Mutating a nanobody against Arthrobacter acylphosphatase

The target was acylphosphatase from Arthrobacter: MNSPQSPSGSARDQIRVTARVSGLVQGVGFRYRVMRQALKLGLTGTVINQADGSVAITAEGLPSALDGLMEWVRSPSAPGAVENVEERHSPATGEFNGFDAG

The starting nanobody, numbered sequentially along its chain, was: DVQLVESGGGLVQPGGSLRLSCAASGFTISLYIMGWFRQAPGKEREFIGAIRVDEDLLYYAVSVKGRFTISRDNSKNTLYLQMNSLRPEDTAVYYCAADDLGNLGSDDFDYWGQGTLVTVSS

Backbone model:
């Protein structure tokens, strides 16, 4: 089962952020730091290195938690050198049980 | 007095299994993200995986996904690492670590154990 048996307020309040982060973001601890932020914010999803040197983030949860994650990604606190963040929002699917790296 | 004590390390043949334990005292693991790390001789410390205990949210590094499983027993305040299908490259000192949920801006995990040695050799 990949969906709740019945709708809950939290399931319907959740969104998905899909982001691609460009810059010096591989090999600098970026995925590890994204994981720590995501878990502390109660988010699920993935953070995956891409062949072109970028990092793909898919995160689901409450809009306020996702705003916190994406603000941190764009902040000076994020490791390496983030040059660009392409971001889009969609409804959450609820498919993730935690936060995975790839 | 905060302590993390790892146990269960030892010598195991390739393809074998081992279960590590991490007993925590001085704090309650349900208020933390608990993690496992390892460090092979001459290499940098490698993150293996973590669990946000209160929500059972898990994370695994790609190198161990499918072979290693993190679990816990809140009543014993203990974290576990089940390691299956062990390979010689899994040889390392394994560390348990704890990361305070309230420390959003921290650079690394707050508390560390002394480590337990796992050797995978025929």
């Amino acid at each position: 089962m990949n969906s709740p048996q019945s709708p809950s307020g939290s399931a319907r309040d959740q969104i998905r952020v899909t982001a691609r982060v460009s810059g010096l973001v591989q090999g600098v601890g970026f995925r590890y730091r994204v994981m720590r932020q995501a878990l502390k914010l109660g988010l699920t999803g993935t953070v995956i290195n891409q062949a072109d040197g970028s990092v793909a983030i898919t995160a689901e949860g409450l809009p306020s938690a996702l705003d916190g994650l994406m603000e941190w990604v764009r902040s000076p606190s994020a490791p390496g050198a983030v040059e660009n963040v392409e971001e889009r929002h969609s409804p959450a699917t609820g498919e993730f049980n935690g936060f995975d790296a790839g | 007095d905060v302590q993390l004590v790892e146990s269960g390390g030892g010598l195991v043949q390739p393809g074998g299994s081992l279960r590590l334990s991490c007993a925590a005292s001085g704090f309650t693991i349900s208020l933390y993200i608990m993690g496992w790390f390892r460090q092979a001789p001459g290499k940098e410390r490698e993150f293996i995986g973590a669990i946000r205990v209160d929500e059972d949210l898990l994370y695994y590094a790609v190198s161990v996904k499918g072979r290693f499983t993190i679990s816990r027993d809140n009543s014993k305040n203990t974290l576990y690492l089940q390691m299956n299908s062990l390979r010689p490259e899994d040889t390392a000192v394994y560390y348990c670590a704890a990361d305070d949920l309230g420390n959003l801006g921290s650079d690394d995990f707050d508390y560390w154990g002394q480590g337990t040695l796992v050797t995978v050799s025929s």

All structures and changes in binding described here were predicted by computer, and none was measured experimentally.

1. Mutating Glu55 to Leu, in the nanobody's CDR2 loop, gave a much higher predicted affinity. The glutamate had made no stable contact with the target, and the leucine only grazed target Gly42, so the contacts did not explain a gain this large. Shedding a negative charge at the edge of the interface may have helped. This variant became the current lead.

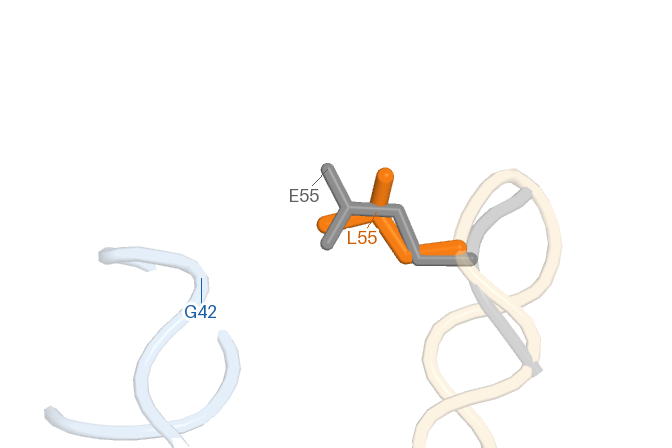
Glu55 to Leu near target Gly42, with the old side chain in gray, the new one in orange and the target in blue. Dashes in these pictures mark polar contacts in a single prediction; the text goes by what most predictions agree on, which may be fewer bonds.

2. With Asp99 to Gly in CDR3, predicted affinity was much lower, and the current lead stayed as it was. The aspartate had formed salt bridges with Arg36 and Lys40, two positive residues one turn apart on a target helix. Without it, the nanobody could not be placed reliably on the target, suggesting that this charge pairing anchored the loop.

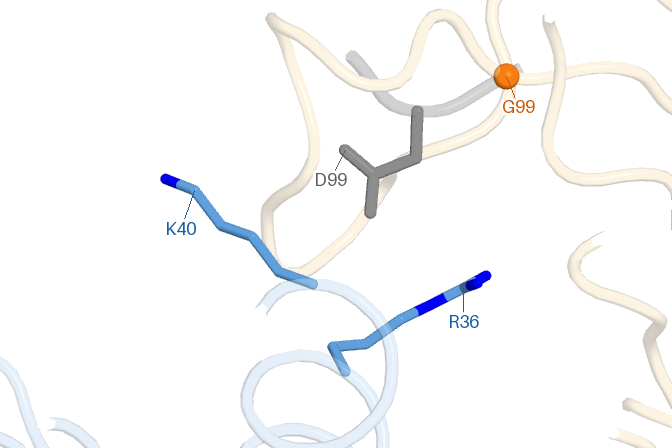
Asp99 to Gly, shown with target Arg36 and Lys40.

3. The next step, Asp108 to Gly in CDR3, lowered predicted affinity sharply and was discarded. Glycine preserved the backbone hydrogen bond to target Arg36 but had no side chain to hydrogen bond with target Tyr32. Losing that bond probably mattered, and glycine's flexibility may also have loosened the loop.

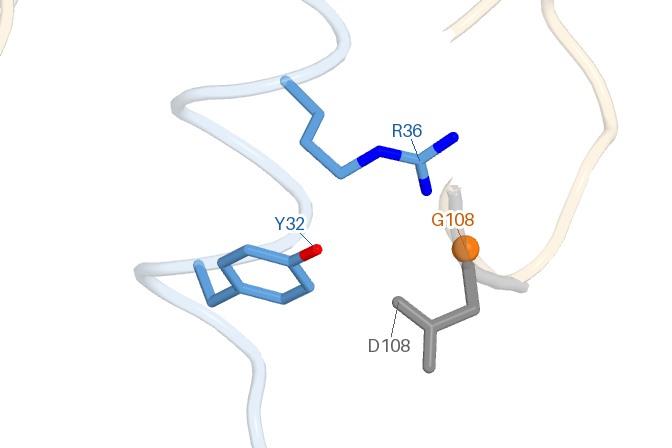
Asp108 to Gly beside target Tyr32 and Arg36.

4. Ser106 to Thr, also in CDR3, left predicted affinity lower than the current lead's. Serine had made backbone hydrogen bonds to target Arg33 and Arg36, plus a side-chain bond to Arg36, whereas threonine kept only the backbone bond to Arg36. Nanobody Asp99 and Leu101 also stopped packing against target Lys40, although nanobody Arg52 gained packing against target Leu39. The extra methyl group seemed to disturb a closely fitted loop, and serine stayed.

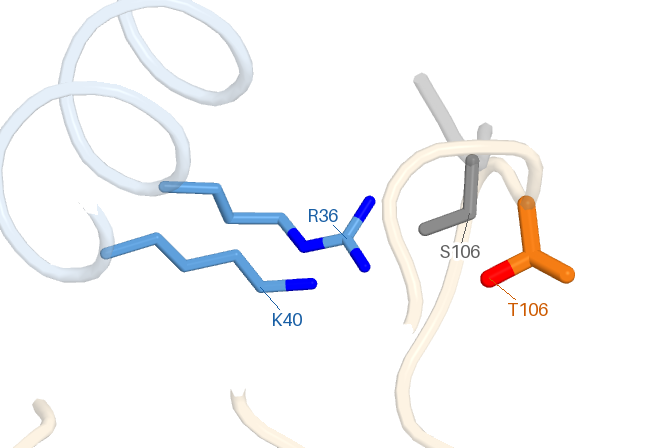
Ser106 to Thr, with target Arg36 and Lys40.

5. Changing Tyr59 to Arg in CDR2 made predicted affinity far lower, so the tyrosine was retained. Its ring had rested against target Met35, Asp100 and Ala101, and with arginine no dependable binding arrangement emerged. Although an acidic target residue lay nearby, a flexible, charged side chain was apparently a poor substitute for a flat aromatic surface.

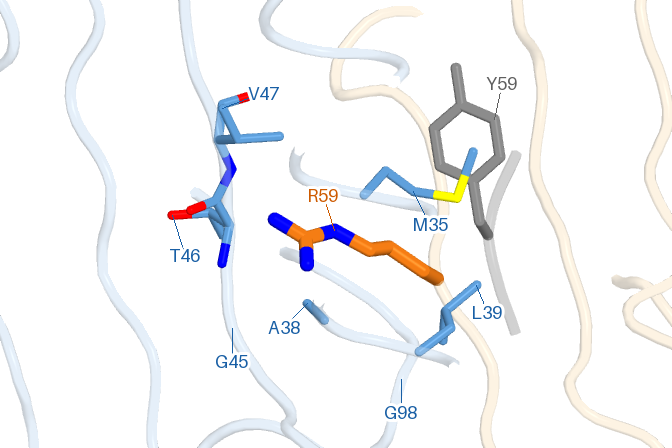
Tyr59 to Arg among target residues including Met35, Ala38 and Leu39.

6. Phe109 to Tyr in CDR3 resulted in lower predicted affinity and was not kept. Both rings lay against target Tyr32 and Arg36, so the contacts offered no explanation. One possibility was that the added hydroxyl group became partly buried without finding a hydrogen-bond partner.

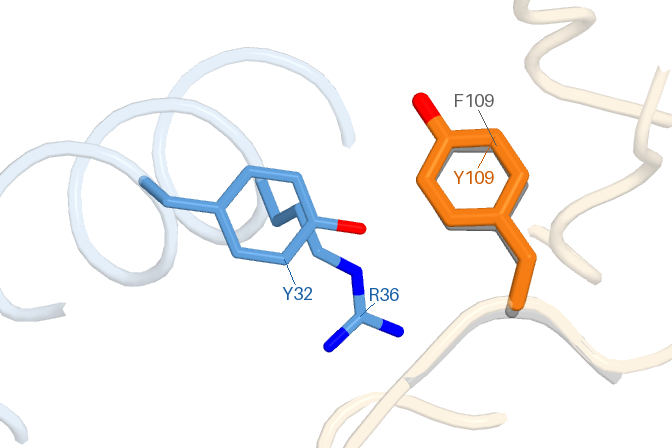
Phe109 to Tyr next to target Tyr32 and Arg36.

7. This step combined Leu57 to Ile in CDR2 with Gly105 to Asp in CDR3, and predicted affinity was higher. Leucine had touched only target Gly42, while isoleucine, which branches closer to the backbone, also reached Leu39, Thr44 and Gly98. At nanobody position 105, a glancing contact with target Arg33 and Gln37 gave way to a hydrogen bond with target Ser77. Either mutation or both could have supplied the gain, and both joined Leu55 in the current lead.

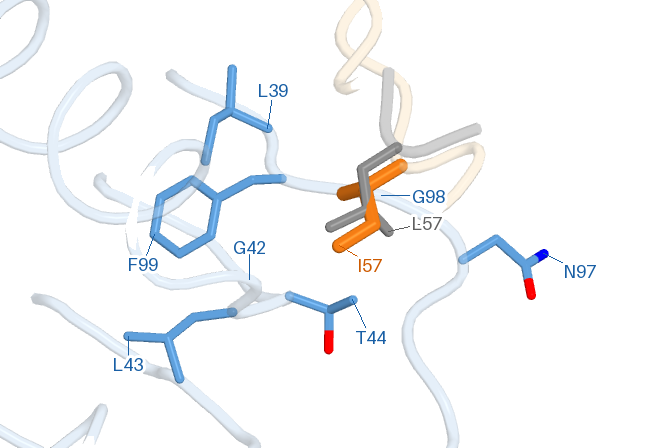
Leu57 to Ile, with surrounding target residues including Leu39, Gly42, Thr44 and Gly98.

8. Pairing Arg52 to Phe in CDR2 with Asp108 to Gly in CDR3 gave a much lower predicted affinity, and neither was carried forward. Arg52 had hydrogen bonded to the backbone of target Leu39 and Lys40, and Asp108 to target Tyr32. Neither replacement could make those bonds, and the nanobody's placement became uncertain. Since Asp108 to Gly had been costly alone in step 3, the phenylalanine's share of the loss was unclear.

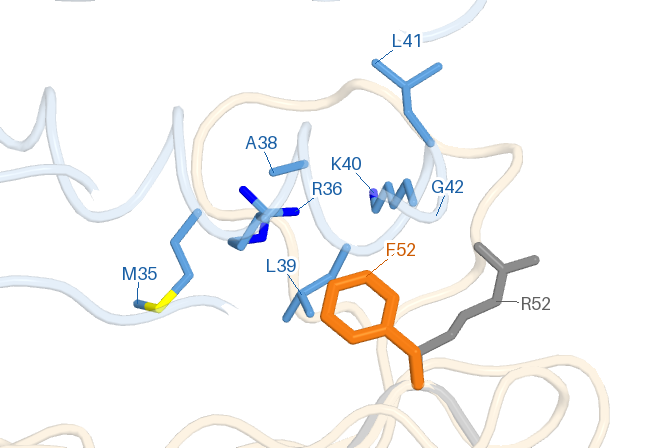
Arg52 to Phe, overlaid on the earlier design's pose, near target residues including Leu39 and Lys40.

9. After Arg52 to Lys alone, predicted affinity was far lower, and arginine remained in the current lead. Lysine preserved the positive charge, yet the complex could no longer be modelled with confidence. Charge therefore seemed insufficient here. Arginine's longer reach and broad guanidinium group, which can donate several hydrogen bonds in one plane, probably suited the backbone of target Leu39 and Lys40.

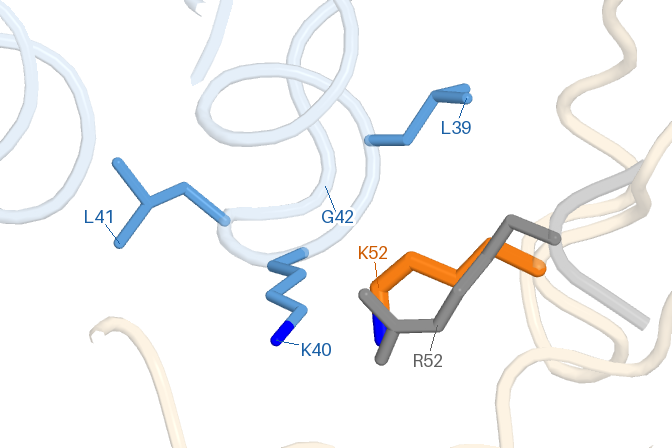
Arg52 to Lys beside the target stretch from Leu39 to Gly42.

10. Two adjacent CDR3 mutations, Leu104 to Gly and Asp105 to Pro, together lowered predicted affinity and were dropped. Leu104 had packed against target Lys40 and made backbone hydrogen bonds to Arg33 and Gln37, while glycine offered just a backbone bond to Lys40. Proline traded the bond to target Ser77 for packing against Gln37. Among other shifts, nanobody Ser106 lost its bond to target Arg33 and nanobody Asp108 its bond to target Tyr32. The pair seemed to have reshaped the loop, though neither mutation could be singled out.

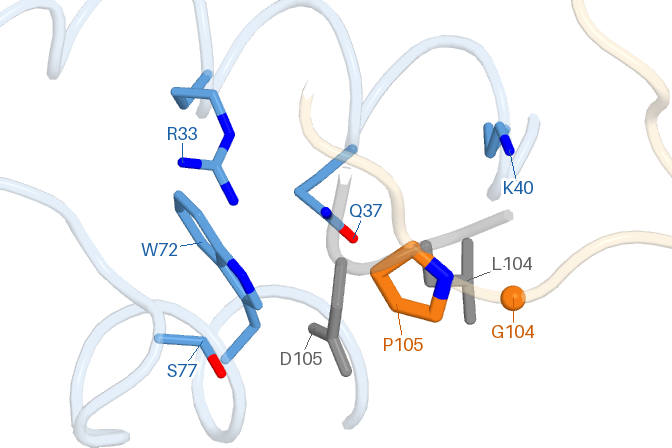
Leu104 to Gly and Asp105 to Pro, with target Arg33, Gln37, Lys40, Trp72 and Ser77.

11. Arg52 to Ile in CDR2, made together with Phe109 to Glu in CDR3, sent predicted affinity much lower, leaving the current lead unchanged. No convincing binding mode was found. Isoleucine could not reproduce arginine's hydrogen bonds to the target backbone, and glutamate put a charge where a ring had packed against target Tyr32 and Arg36. Either loss might have been enough.

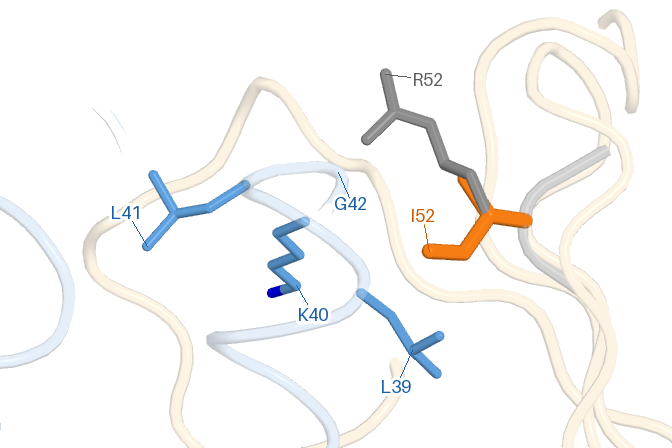
Arg52 to Ile, superimposed on the earlier design's pose, with target Leu39, Lys40, Leu41 and Gly42.

12. For Ile57 to Arg in CDR2, predicted affinity came out far lower, so isoleucine stayed. Arginine hydrogen bonded to the backbone of target Gly42 and still touched Thr44, but gave up Leu39 and Gly98. CDR3 lost contacts too, including those of Leu101 with target Lys40 and Asp105 with target Ser77. The new polar bond apparently could not make up for a compact hydrophobic fit.

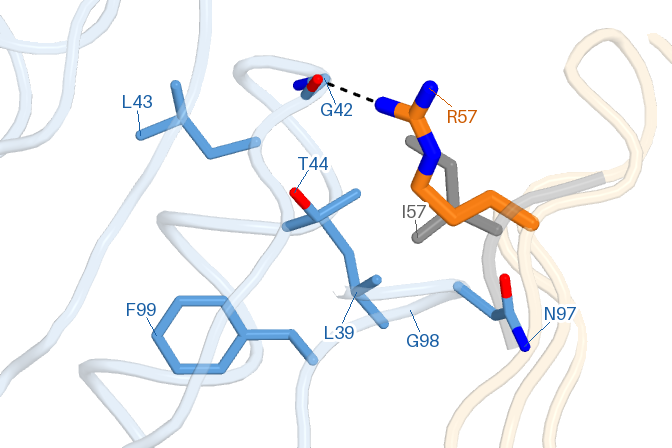
Ile57 to Arg amid target residues including Leu39, Gly42, Thr44 and Gly98.

13. Combining Leu55 to Asn in CDR2 with Phe109 to Val in CDR3 lowered predicted affinity greatly, and the variant was set aside. Its position on the target was poorly defined. Valine was probably too small to replace the ring against target Tyr32 and Arg36. However, step 1 had shown that position 55 could matter despite scarcely reaching target Gly42, so the asparagine may also have contributed.

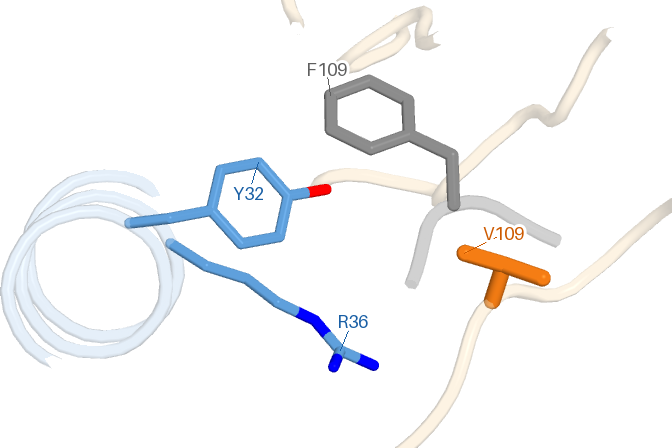
Phe109 to Val, shown with target Tyr32 and Arg36.

14. Asp108 to Leu in CDR3 produced a much lower predicted affinity and was not adopted. Leucine kept the backbone hydrogen bond to target Arg36 but neither bonded to nor packed against Tyr32. CDR2 gained some packing, while other contacts disappeared, including that of framework Phe37 with target Tyr32. Glycine and leucine had now both fared poorly here, which pointed to a need for aspartate's hydrogen bond that bulk could not meet.

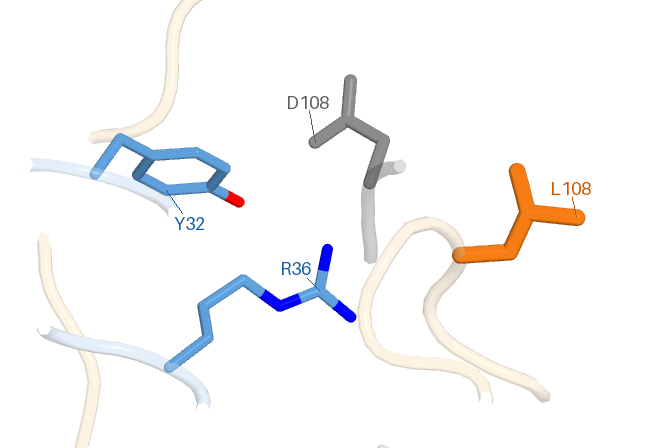
Asp108 to Leu near target Tyr32 and Arg36.

15. When Ile57 to His in CDR2 accompanied Asp99 to Trp in CDR3, predicted affinity was far lower, and the current lead stood. Histidine touched only target Thr44. Tryptophan still lay against target Lys40 but could not form the salt bridges to it and Arg36. The nanobody shifted, gaining packing around target Leu39 and Gly42 while losing contacts with Tyr32 and Lys40. The lost charge was a plausible cause, given step 2, but the two effects could not be separated.

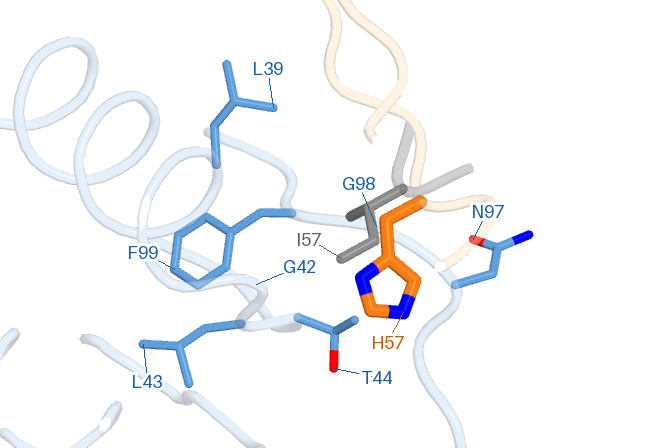
Ile57 to His, with target residues including Leu39, Gly42, Thr44 and Gly98.

16. Mutating Ile33 to Val in CDR1 led to higher predicted affinity, and this variant became the current lead. Both side chains packed against target Leu39 and Lys40, so the contacts did not reveal why. Valine, one carbon smaller, may have fitted the same space with less strain.

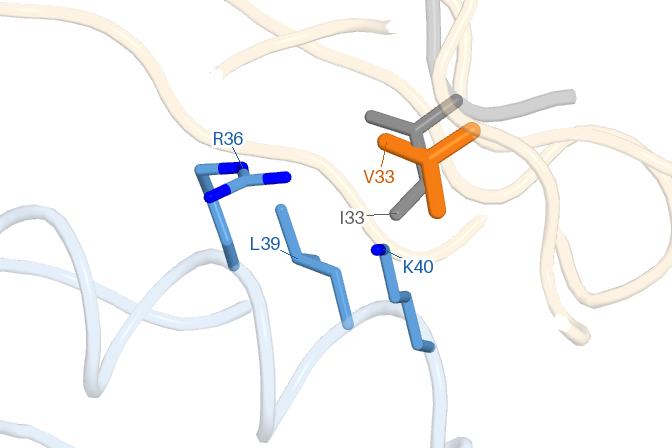
Ile33 to Val beside target Arg36, Leu39 and Lys40.

The best design overall carried Ile33 to Val, Glu55 to Leu, Leu57 to Ile and Gly105 to Asp. Its predicted affinity was much higher than the starting nanobody's, and its interface was modelled with confidence. Its sequence was: DVQLVESGGGLVQPGGSLRLSCAASGFTISLYVMGWFRQAPGKEREFIGAIRVDLDILYYAVSVKGRFTISRDNSKNTLYLQMNSLRPEDTAVYYCAADDLGNLDSDDFDYWGQGTLVTVSS

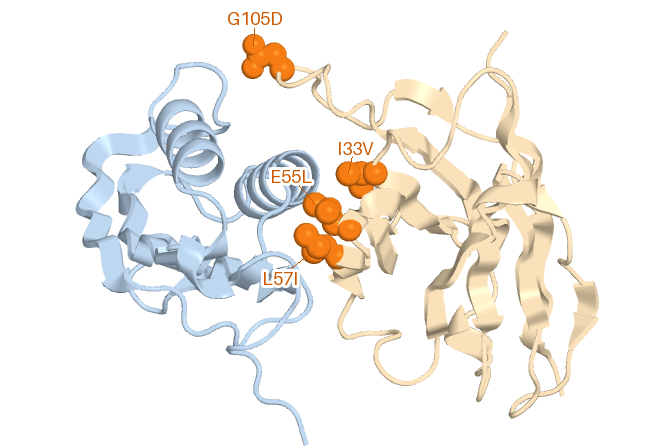
The whole final complex, with the target in pale blue, the nanobody in pale orange and the side chains that differ from the start as orange spheres.

Against this target, the predictions favored a binder that gripped the helix running from Tyr32 to Lys40 with well-placed polar groups. On the nanobody, that meant Asp99 pairing with target Arg36 and Lys40, Asp108 bonding to target Tyr32, a small Ser106 beside target Arg36, and Arg52 reaching the backbone at the helix's end. Aromatic rings were preferred at two nanobody positions, Tyr59 against target Met35 and Phe109 against target Tyr32 and Arg36.

Around target Leu39 and Gly42, the predictions favored modest hydrophobic side chains: the nanobody's Val33, Leu55 and Ile57. The gain with Ile57 was seen only together with Asp105, which bonded to target Ser77. Framework Phe37 and Phe47 also packed against target Tyr32, while nanobody Leu58 made a backbone hydrogen bond to target Phe99 and nanobody Lys65 a salt bridge to target Asp100, but these positions were never varied.

The predictions argued against removing the acidic side chains at nanobody positions 99 and 108, putting arginine at 57 or 59, and placing glycine and proline together at 104 and 105. Even close chemical relatives called for care, since Arg52 to Lys lowered predicted affinity greatly, and Ser106 to Thr and Phe109 to Tyr each lowered it too.